# Reading a nanobody interface on a DUF262 domain-containing protein

The nanobody covers a mostly helical surface of its target, a DUF262 domain-containing protein. Two helical stretches and a loop present a hydrophobic patch bordered by charged side chains.

Target sequence: MKEKAYCLDGYQRLAVAVVKQAVTDYEIALKKLKRNRKDIWASQMRNDCERFFEDEISMYTDIDGKAIMSAIKKRVGW

Starting nanobody: QVQLQESGGGLVQPGGSLRLSCAASGTTLSDVWVGWYRQAPGKERELVASIFFNGLTFYAESVEGRFTISRDNVKNTLYLQMNSLKPEDTAMYYCRDQDTGSWGQGTQVTVSS

Predicted complex (target, then binder):
Amino acid sequence: MKEKAYCLDGYQRLAVAVVKQAVTDYEIALKKLKRNRKDIWASQMRNDCERFFEDEISMYTDIDGKAIMSAIKKRVGW
Amino acid sequence: QVQLQESGGGLVQPGGSLRLSCAASGTTLSDVWVGWYRQAPGKERELVASIFFNGLTFYAESVEGRFTISRDNVKNTLYLQMNSLKPEDTAMYYCRDQDTGSWGQGTQVTVSS
Repeated sequence: MKEKAYCLDGYQRLAVAVVKQAVTDYEIALKKLKRNRKDIWASQMRNDCERFFEDEISMYTDIDGKAIMSAIKKRVGW
Repeated sequence: QVQLQESGGGLVQPGGSLRLSCAASGTTLSDVWVGWYRQAPGKERELVASIFFNGLTFYAESVEGRFTISRDNVKNTLYLQMNSLKPEDTAMYYCRDQDTGSWGQGTQVTVSS
């Protein structure tokens, strides 16, 4: 049924924006923590992003949040 | 309106290589989240590889180390380099724009002795 796809079109664009922001924030947080393991702001951001990827991301995309976290960690050298 | 056209599929022997292309219009691939999916007969469509707008890539475990996703921003084309192909890689391969949910029509890859 195309009705479901139509209703999801605006939601899809918003959902992608949410995921893109979480990816960006997580990468920044990990980079900051590599430089300073005691950075409280970056530590809180890391925790928030990991909770999002583990618990919430399926509401926004069919891509596995654990795969995303692993790829970001690899890129950062975590 | 986003249009995606896959090409480059074919018949190849195990251990061989193929490069798939996805030419895009109506979207700029460097600005979006885009990837490759595949569907073998009788199975659900699965993610193979994806590239984010910022160049971050990720791969399904079954293809990591063998497949490489990339894009050419001048040609507005997404690529999938597939090396060390196995019979289990046989599937219809689809390009998908994750930002809009749009799919291409697919290109067949068959790996057989």

Numbering runs sequentially along each chain, without an antibody scheme. Every structure and binding effect described here is computed, not measured.

At the start, binder W33, L47, F52, L56 and F58 cover target V19, V23, I63, I68, A71 and I72. Around them, binder Y37 and R96 engage target D62, while binder F53 and D99 meet target K20. Each design modifies the current lead, initially this starting nanobody.

## 1. D31E

Q: Is D31E predicted to bind at least as well as the current lead?

A: Yes, it roughly matches it. This CDR1 position only grazes target K20 with either acid, so the extra methylene adds little. D31 stays.

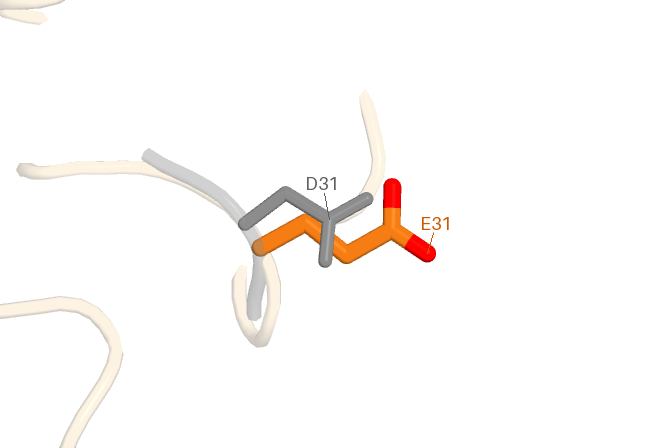
D31E, with no target residue near enough to draw; close-ups show old side chains in gray, new ones in orange and target residues in blue. Here and below, any dashes link polar atoms that lie close in one sampled model; the description keeps to bonds found in a majority of the models.

## 2. F58Y

Q: Is F58Y a poorer predicted binder than the current lead?

A: No, an equivalent one. In CDR2, tyrosine keeps phenylalanine's contact with target I63 and adds A67, while binder N54 gains a hydrogen bond to target E27. These additions bring no clear benefit, and F58 stays.

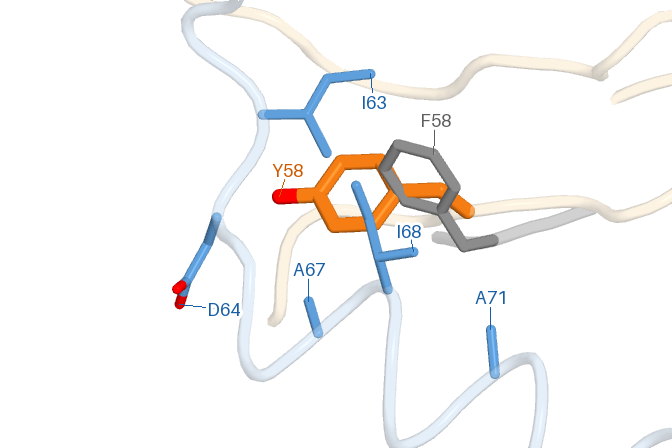
F58Y with target I63, D64, A67, I68 and A71.

## 3. S50T/N54I

Q: Does S50T/N54I bind more tightly or more loosely in the prediction?

A: More loosely, with no reliable pose. In the lead's CDR2, S50 brushes target I63 and N54 makes a backbone hydrogen bond with target R75. Two branched side chains may distort the loop, but neither can be blamed alone. Both are dropped.

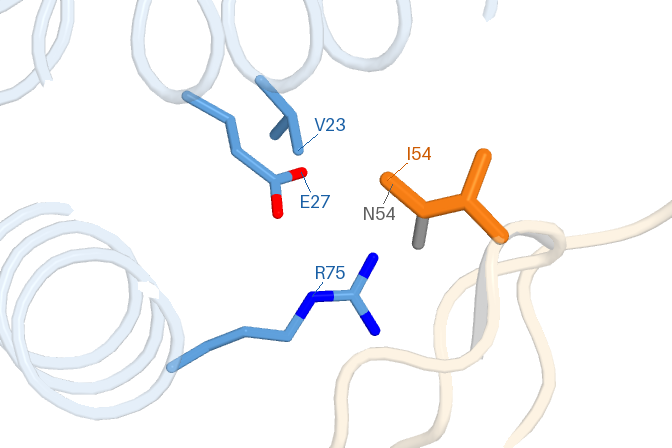
N54I laid onto the earlier design's pose, with target V23, E27 and R75.

## 4. S50D

Q: Would S50D likely compromise the binder's predicted hold?

A: Unlikely; it stays about the same. Aspartate rests against target I63, which serine hardly reaches, and binder W33 picks up target V16. Placing a charge beside a hydrophobic residue may offset the closer fit. S50 stays.

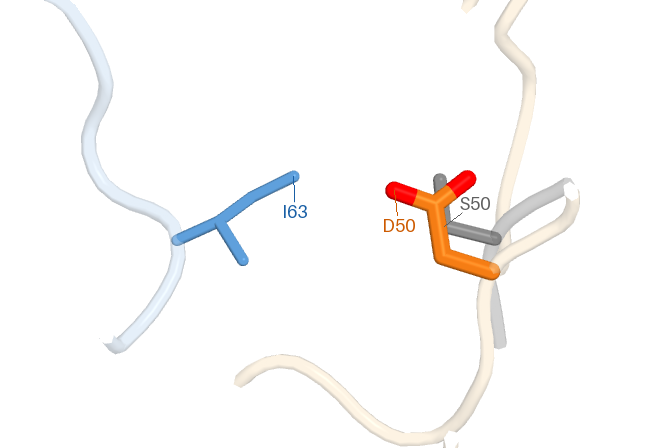
S50D with target I63.

## 5. F53M

Q: Is F53M expected to be at least as good as the current lead?

A: Yes, it is about level. Methionine lies against target K20 as phenylalanine does, and binder F52 now touches that lysine too. This CDR2 position apparently needs no aromatic ring, but the substitution is not kept.

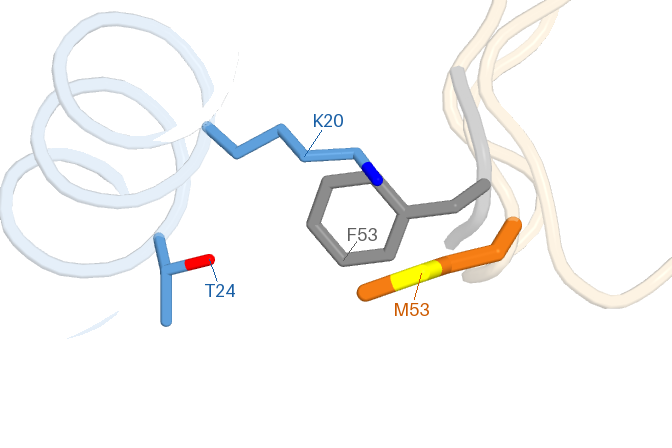
F53M with target K20 and T24.

## 6. T57V

Q: Is T57V computed to be a poorer binder?

A: No, a comparable one. Threonine and valine are similar in shape, and both only skim target A71 from CDR2. Binder F52 gains contact with target K20 without evident benefit. T57 stays.

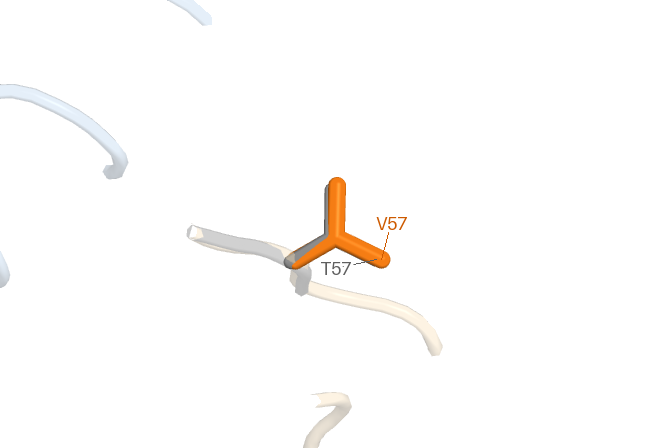
T57V, with no target residue near enough to draw.

## 7. F52R

Q: Is F52R predicted to bind more tightly or more loosely?

A: More loosely, and the model finds no dependable placement for it. The lead's F52, in CDR2, sits against target V23 and I68. Arginine would bring a charge into that hydrophobic patch, a plausible reason for the loss. F52 stays.

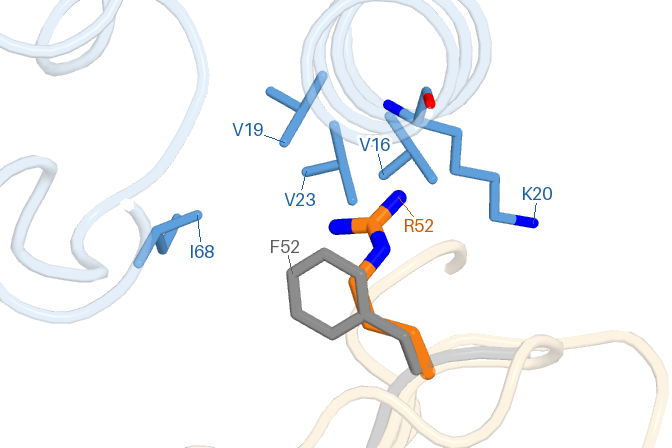
F52R laid onto the earlier design's pose, with target V16, V19, K20, V23 and I68.

## 8. S50R

Q: Would S50R weaken the modelled hold on the target?

A: Yes, probably, and its pose is uncertain. Serine sits just at the edge of target I63. Since the short, charged aspartate is tolerated here, arginine's length or positive charge is the likelier problem. S50 stays.

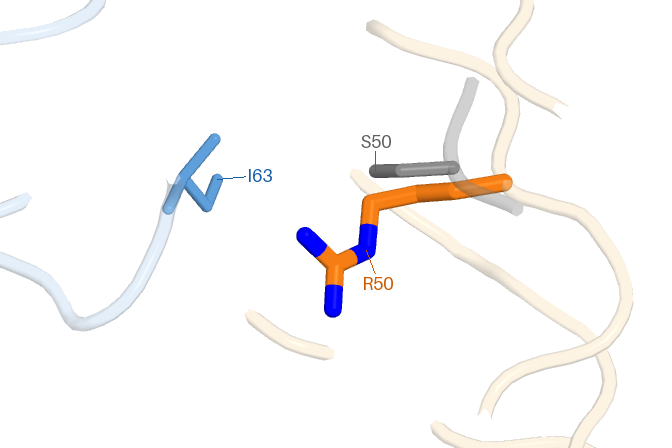
S50R with target I63.

## 9. Q98K/D99E

Q: Does Q98K/D99E at least equal the current lead in predicted binding?

A: Yes, it matches it. In CDR3, position 98 trades a backbone hydrogen bond with target Q12 for a salt bridge to D62, while E99 preserves the bridge to target K20. Binder F52 adds target V19, and binder F58 adds target A71. The changes seem to balance, and neither substitution is kept.

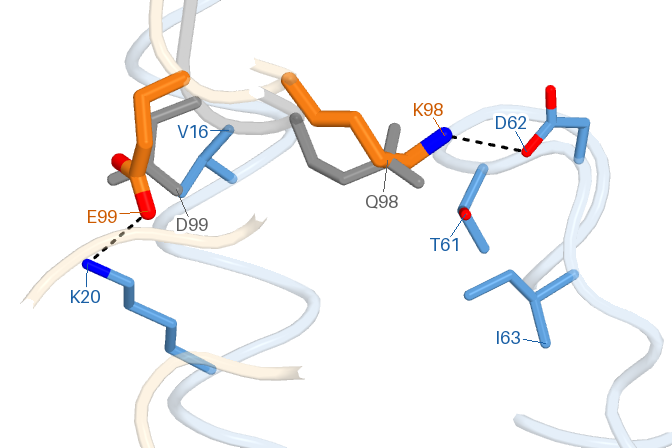
Q98K/D99E with target V16, K20, T61, D62 and I63.

## 10. F53D

Q: Is F53D a poorer predicted binder than the current lead?

A: No, it is a better one. Phenylalanine merely leans on target K20, whereas aspartate forms a salt bridge with it. Because neutral methionine changes little here, complementary charge is the likely advantage. This design becomes the current lead.

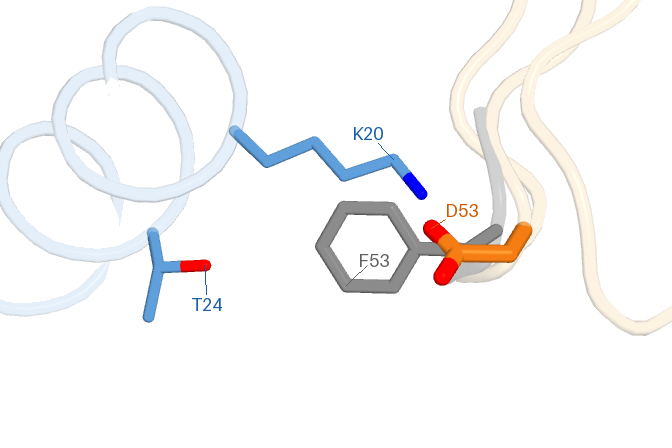
F53D with target K20 and T24.

## 11. F58V

Q: Does F58V bind more tightly or more loosely in the model?

A: Far more tightly. In the current lead, F58 touches target I63 and A67; valine instead meets A67 and I68. With tyrosine no better than phenylalanine, the inference is that a compact hydrophobic side chain seats against this helix better than a ring. F58V joins F53D in the lead.

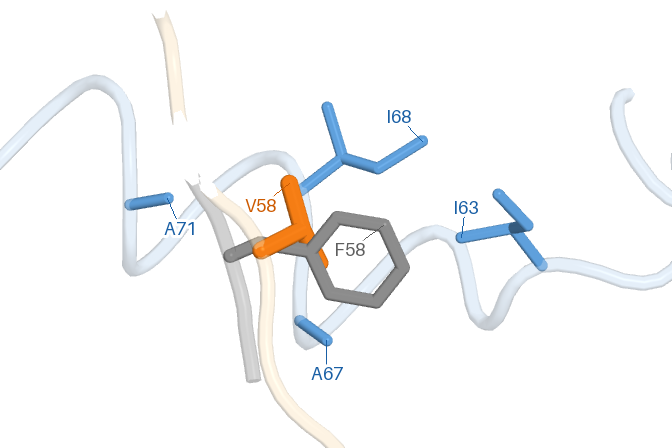
F58V with target I63, A67, I68 and A71.

## 12. L56Y/R96S

Q: Would L56Y/R96S compromise the predicted hold?

A: Yes, severely. In CDR2, tyrosine retains leucine's contacts with target A71, I72 and R75 and adds a hydrogen bond to E27. In CDR3, R96 by now only grazes target D62, and serine makes no lasting contact.

Elsewhere, binder F52 shifts from target V19 and V23 to I63 and I68, and binder W33 swaps target T61 for V23. The larger ring may displace the hydrophobic core, though the two substitutions cannot be separated. Both are dropped.

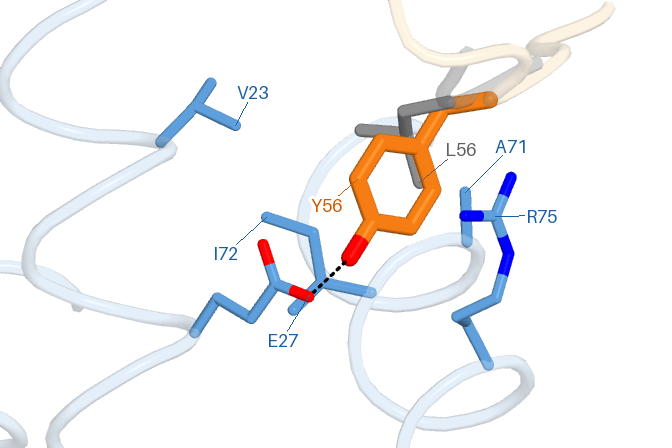
L56Y with target V23, E27, A71, I72 and R75.

## 13. Q98H

Q: Is Q98H predicted to keep up with the current lead?

A: Yes, it binds about as well. Histidine preserves the backbone hydrogen bond with target Q12 and adds contact with I63, to no clear advantage. Q98 stays.

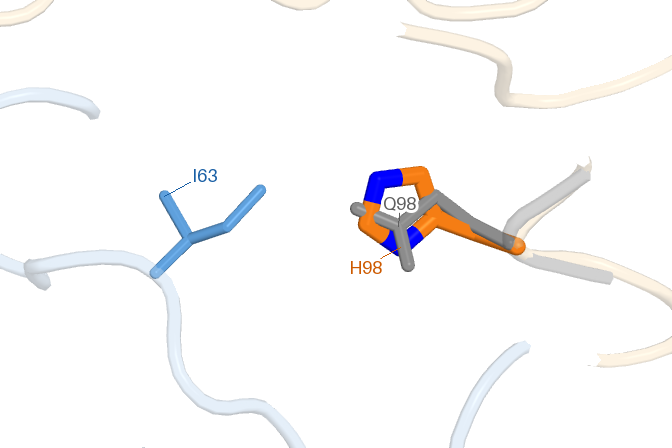
Q98H with target I63.

## 14. D31L

Q: Is D31L expected to be a poorer binder?

A: No, an equivalent one. Leucine, like aspartate, scarcely reaches target K20. With glutamate also making no difference, this side chain appears peripheral. D31 stays.

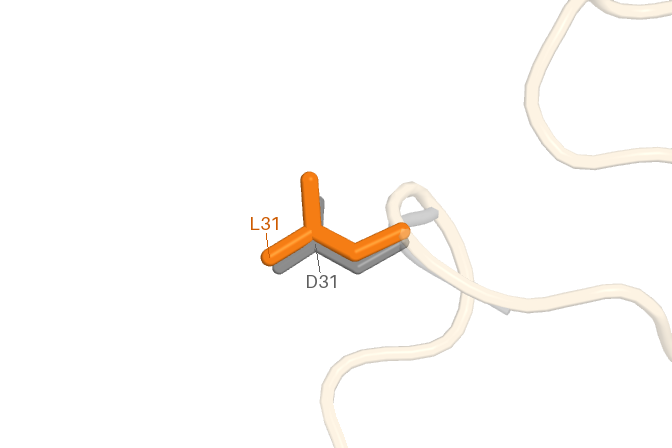
D31L, with no target residue near enough to draw.

## 15. V32N/W33L

Q: Is V32N/W33L computed to bind more tightly or more loosely?

A: More tightly. In CDR1, V32 has no stable contact, while asparagine brushes target K20. Leucine at 33 touches target V16 and I63, where tryptophan covers V19, T61 and I63. Binder F52 and V58 both gain target I63, and binder D31 makes a backbone hydrogen bond with target K20, although binder D53 loses its salt bridge.

Removing the large ring may let its neighbors close around I63, but the credit belongs to the pair. Both enter the current lead.

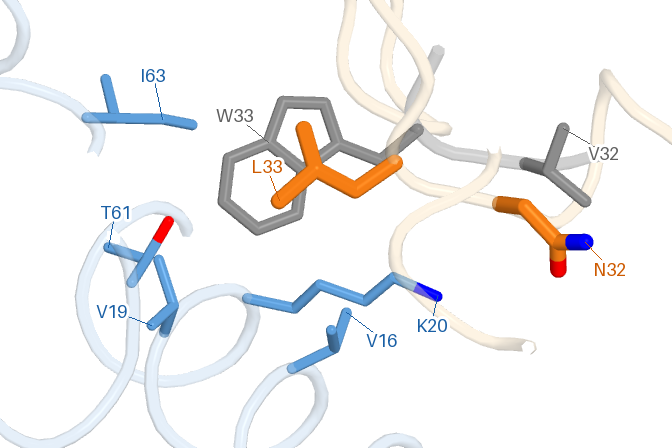
V32N/W33L with target V16, V19, K20, T61 and I63.

## 16. N32W/Y59L

Q: Would N32W/Y59L loosen the predicted hold?

A: Yes, it likely would. Tryptophan gives up asparagine's light touch on target K20, while CDR2 position 59 only skims target A67 either way. K20 gains contact with binder F52 and regains its bridge to binder D53, but loses the one to binder D99. That exchange may be costly, though the contacts do not settle the cause. Neither substitution is kept.

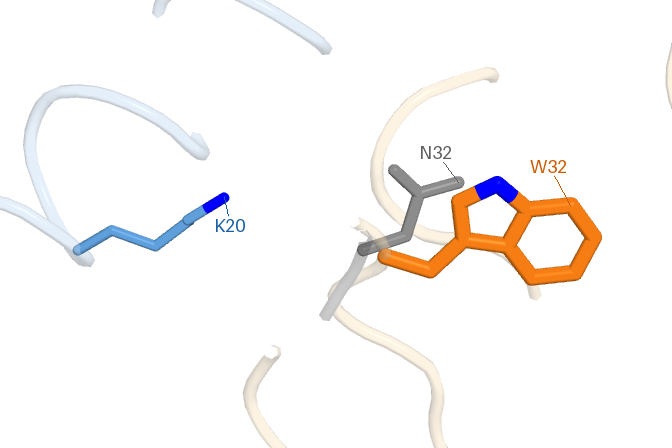
N32W with target K20.

## 17. L56R

Q: Does L56R at least match the current lead's predicted binding?

A: No, it falls far short. Arginine forms a salt bridge with target E27 but abandons leucine's contacts with A71 and I72, and puts its positive charge beside target R75. Binder N54 also loses its backbone hydrogen bond with R75. Lost packing and repulsion probably outweigh the new bridge. L56 stays.

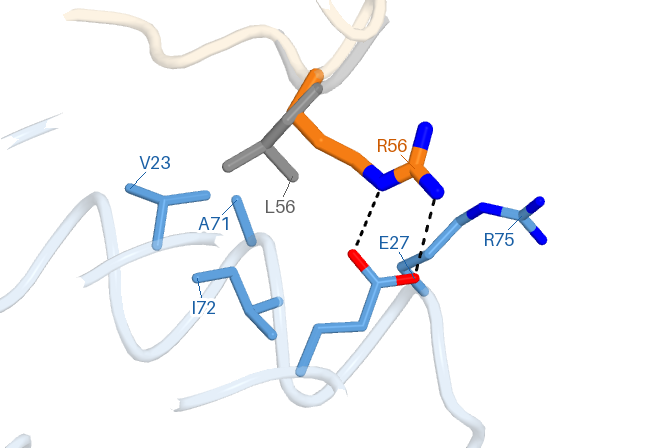
L56R with target V23, E27, A71, I72 and R75.

## 18. L33Y

Q: Is L33Y a poorer predicted binder than the current lead?

A: Yes, a poorer one. Tyrosine touches target V16 and I63 just as leucine does, yet binder F52 and V58 lose I63, and binder Q98 loses a hydrogen bond to target T61. As with tryptophan, a ring here may crowd its neighbors away from I63. L33 stays.

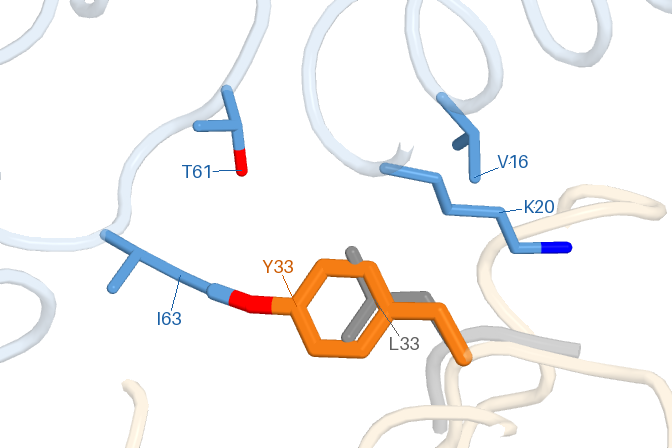
L33Y with target V16, K20, T61 and I63.

## What the target wants from a binder

The best design overall is design 15, carrying V32N/W33L/F53D/F58V. It is predicted to bind far better than the start, with a confidently modelled interface.

Final nanobody: QVQLQESGGGLVQPGGSLRLSCAASGTTLSDNLVGWYRQAPGKERELVASIFDNGLTVYAESVEGRFTISRDNVKNTLYLQMNSLKPEDTAMYYCRDQDTGSWGQGTQVTVSS

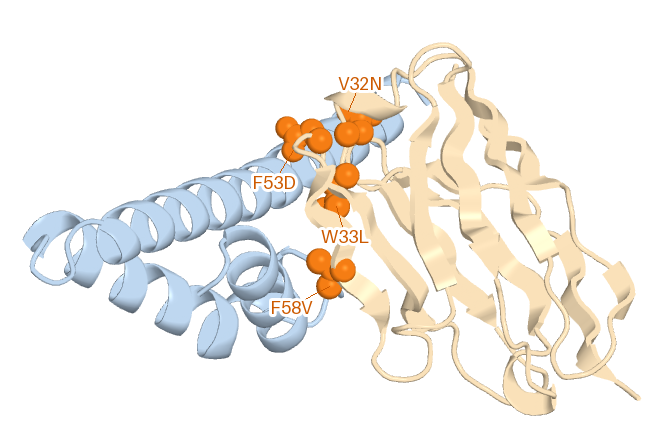
The final complex, with the target in pale blue, the binder in pale orange and side chains that differ from the start as orange spheres.

The predictions favor a close-fitting hydrophobic core. Binder L33, L47, F52 and V58 surround target I63, with F52 also covering target V19 and V23, and V58 reaching A67 and I68. Binder L56 covers target A71, I72 and R75. Aliphatic side chains suit positions 33, 56 and 58, while phenylalanine serves well at 52.

At the rim, the predictions favor acids near target K20. Binder D99 supplies the final salt bridge, while D53 ends up simply resting against the lysine. Binder Y37, N54 and Q98 hydrogen-bond to target D62, R75 and T61 respectively, N54 through a backbone bond. Binder positions 31, 57 and 98 tolerate the alternatives tried.

The predictions argue against arginine at binder positions 50, 52 and 56, and against aromatic rings at 33 and 58. They also discourage reaching for target E27 from position 56, since both designs that do so fare far worse, one alongside a second substitution. An added contact seems worthwhile only when the surrounding packing survives.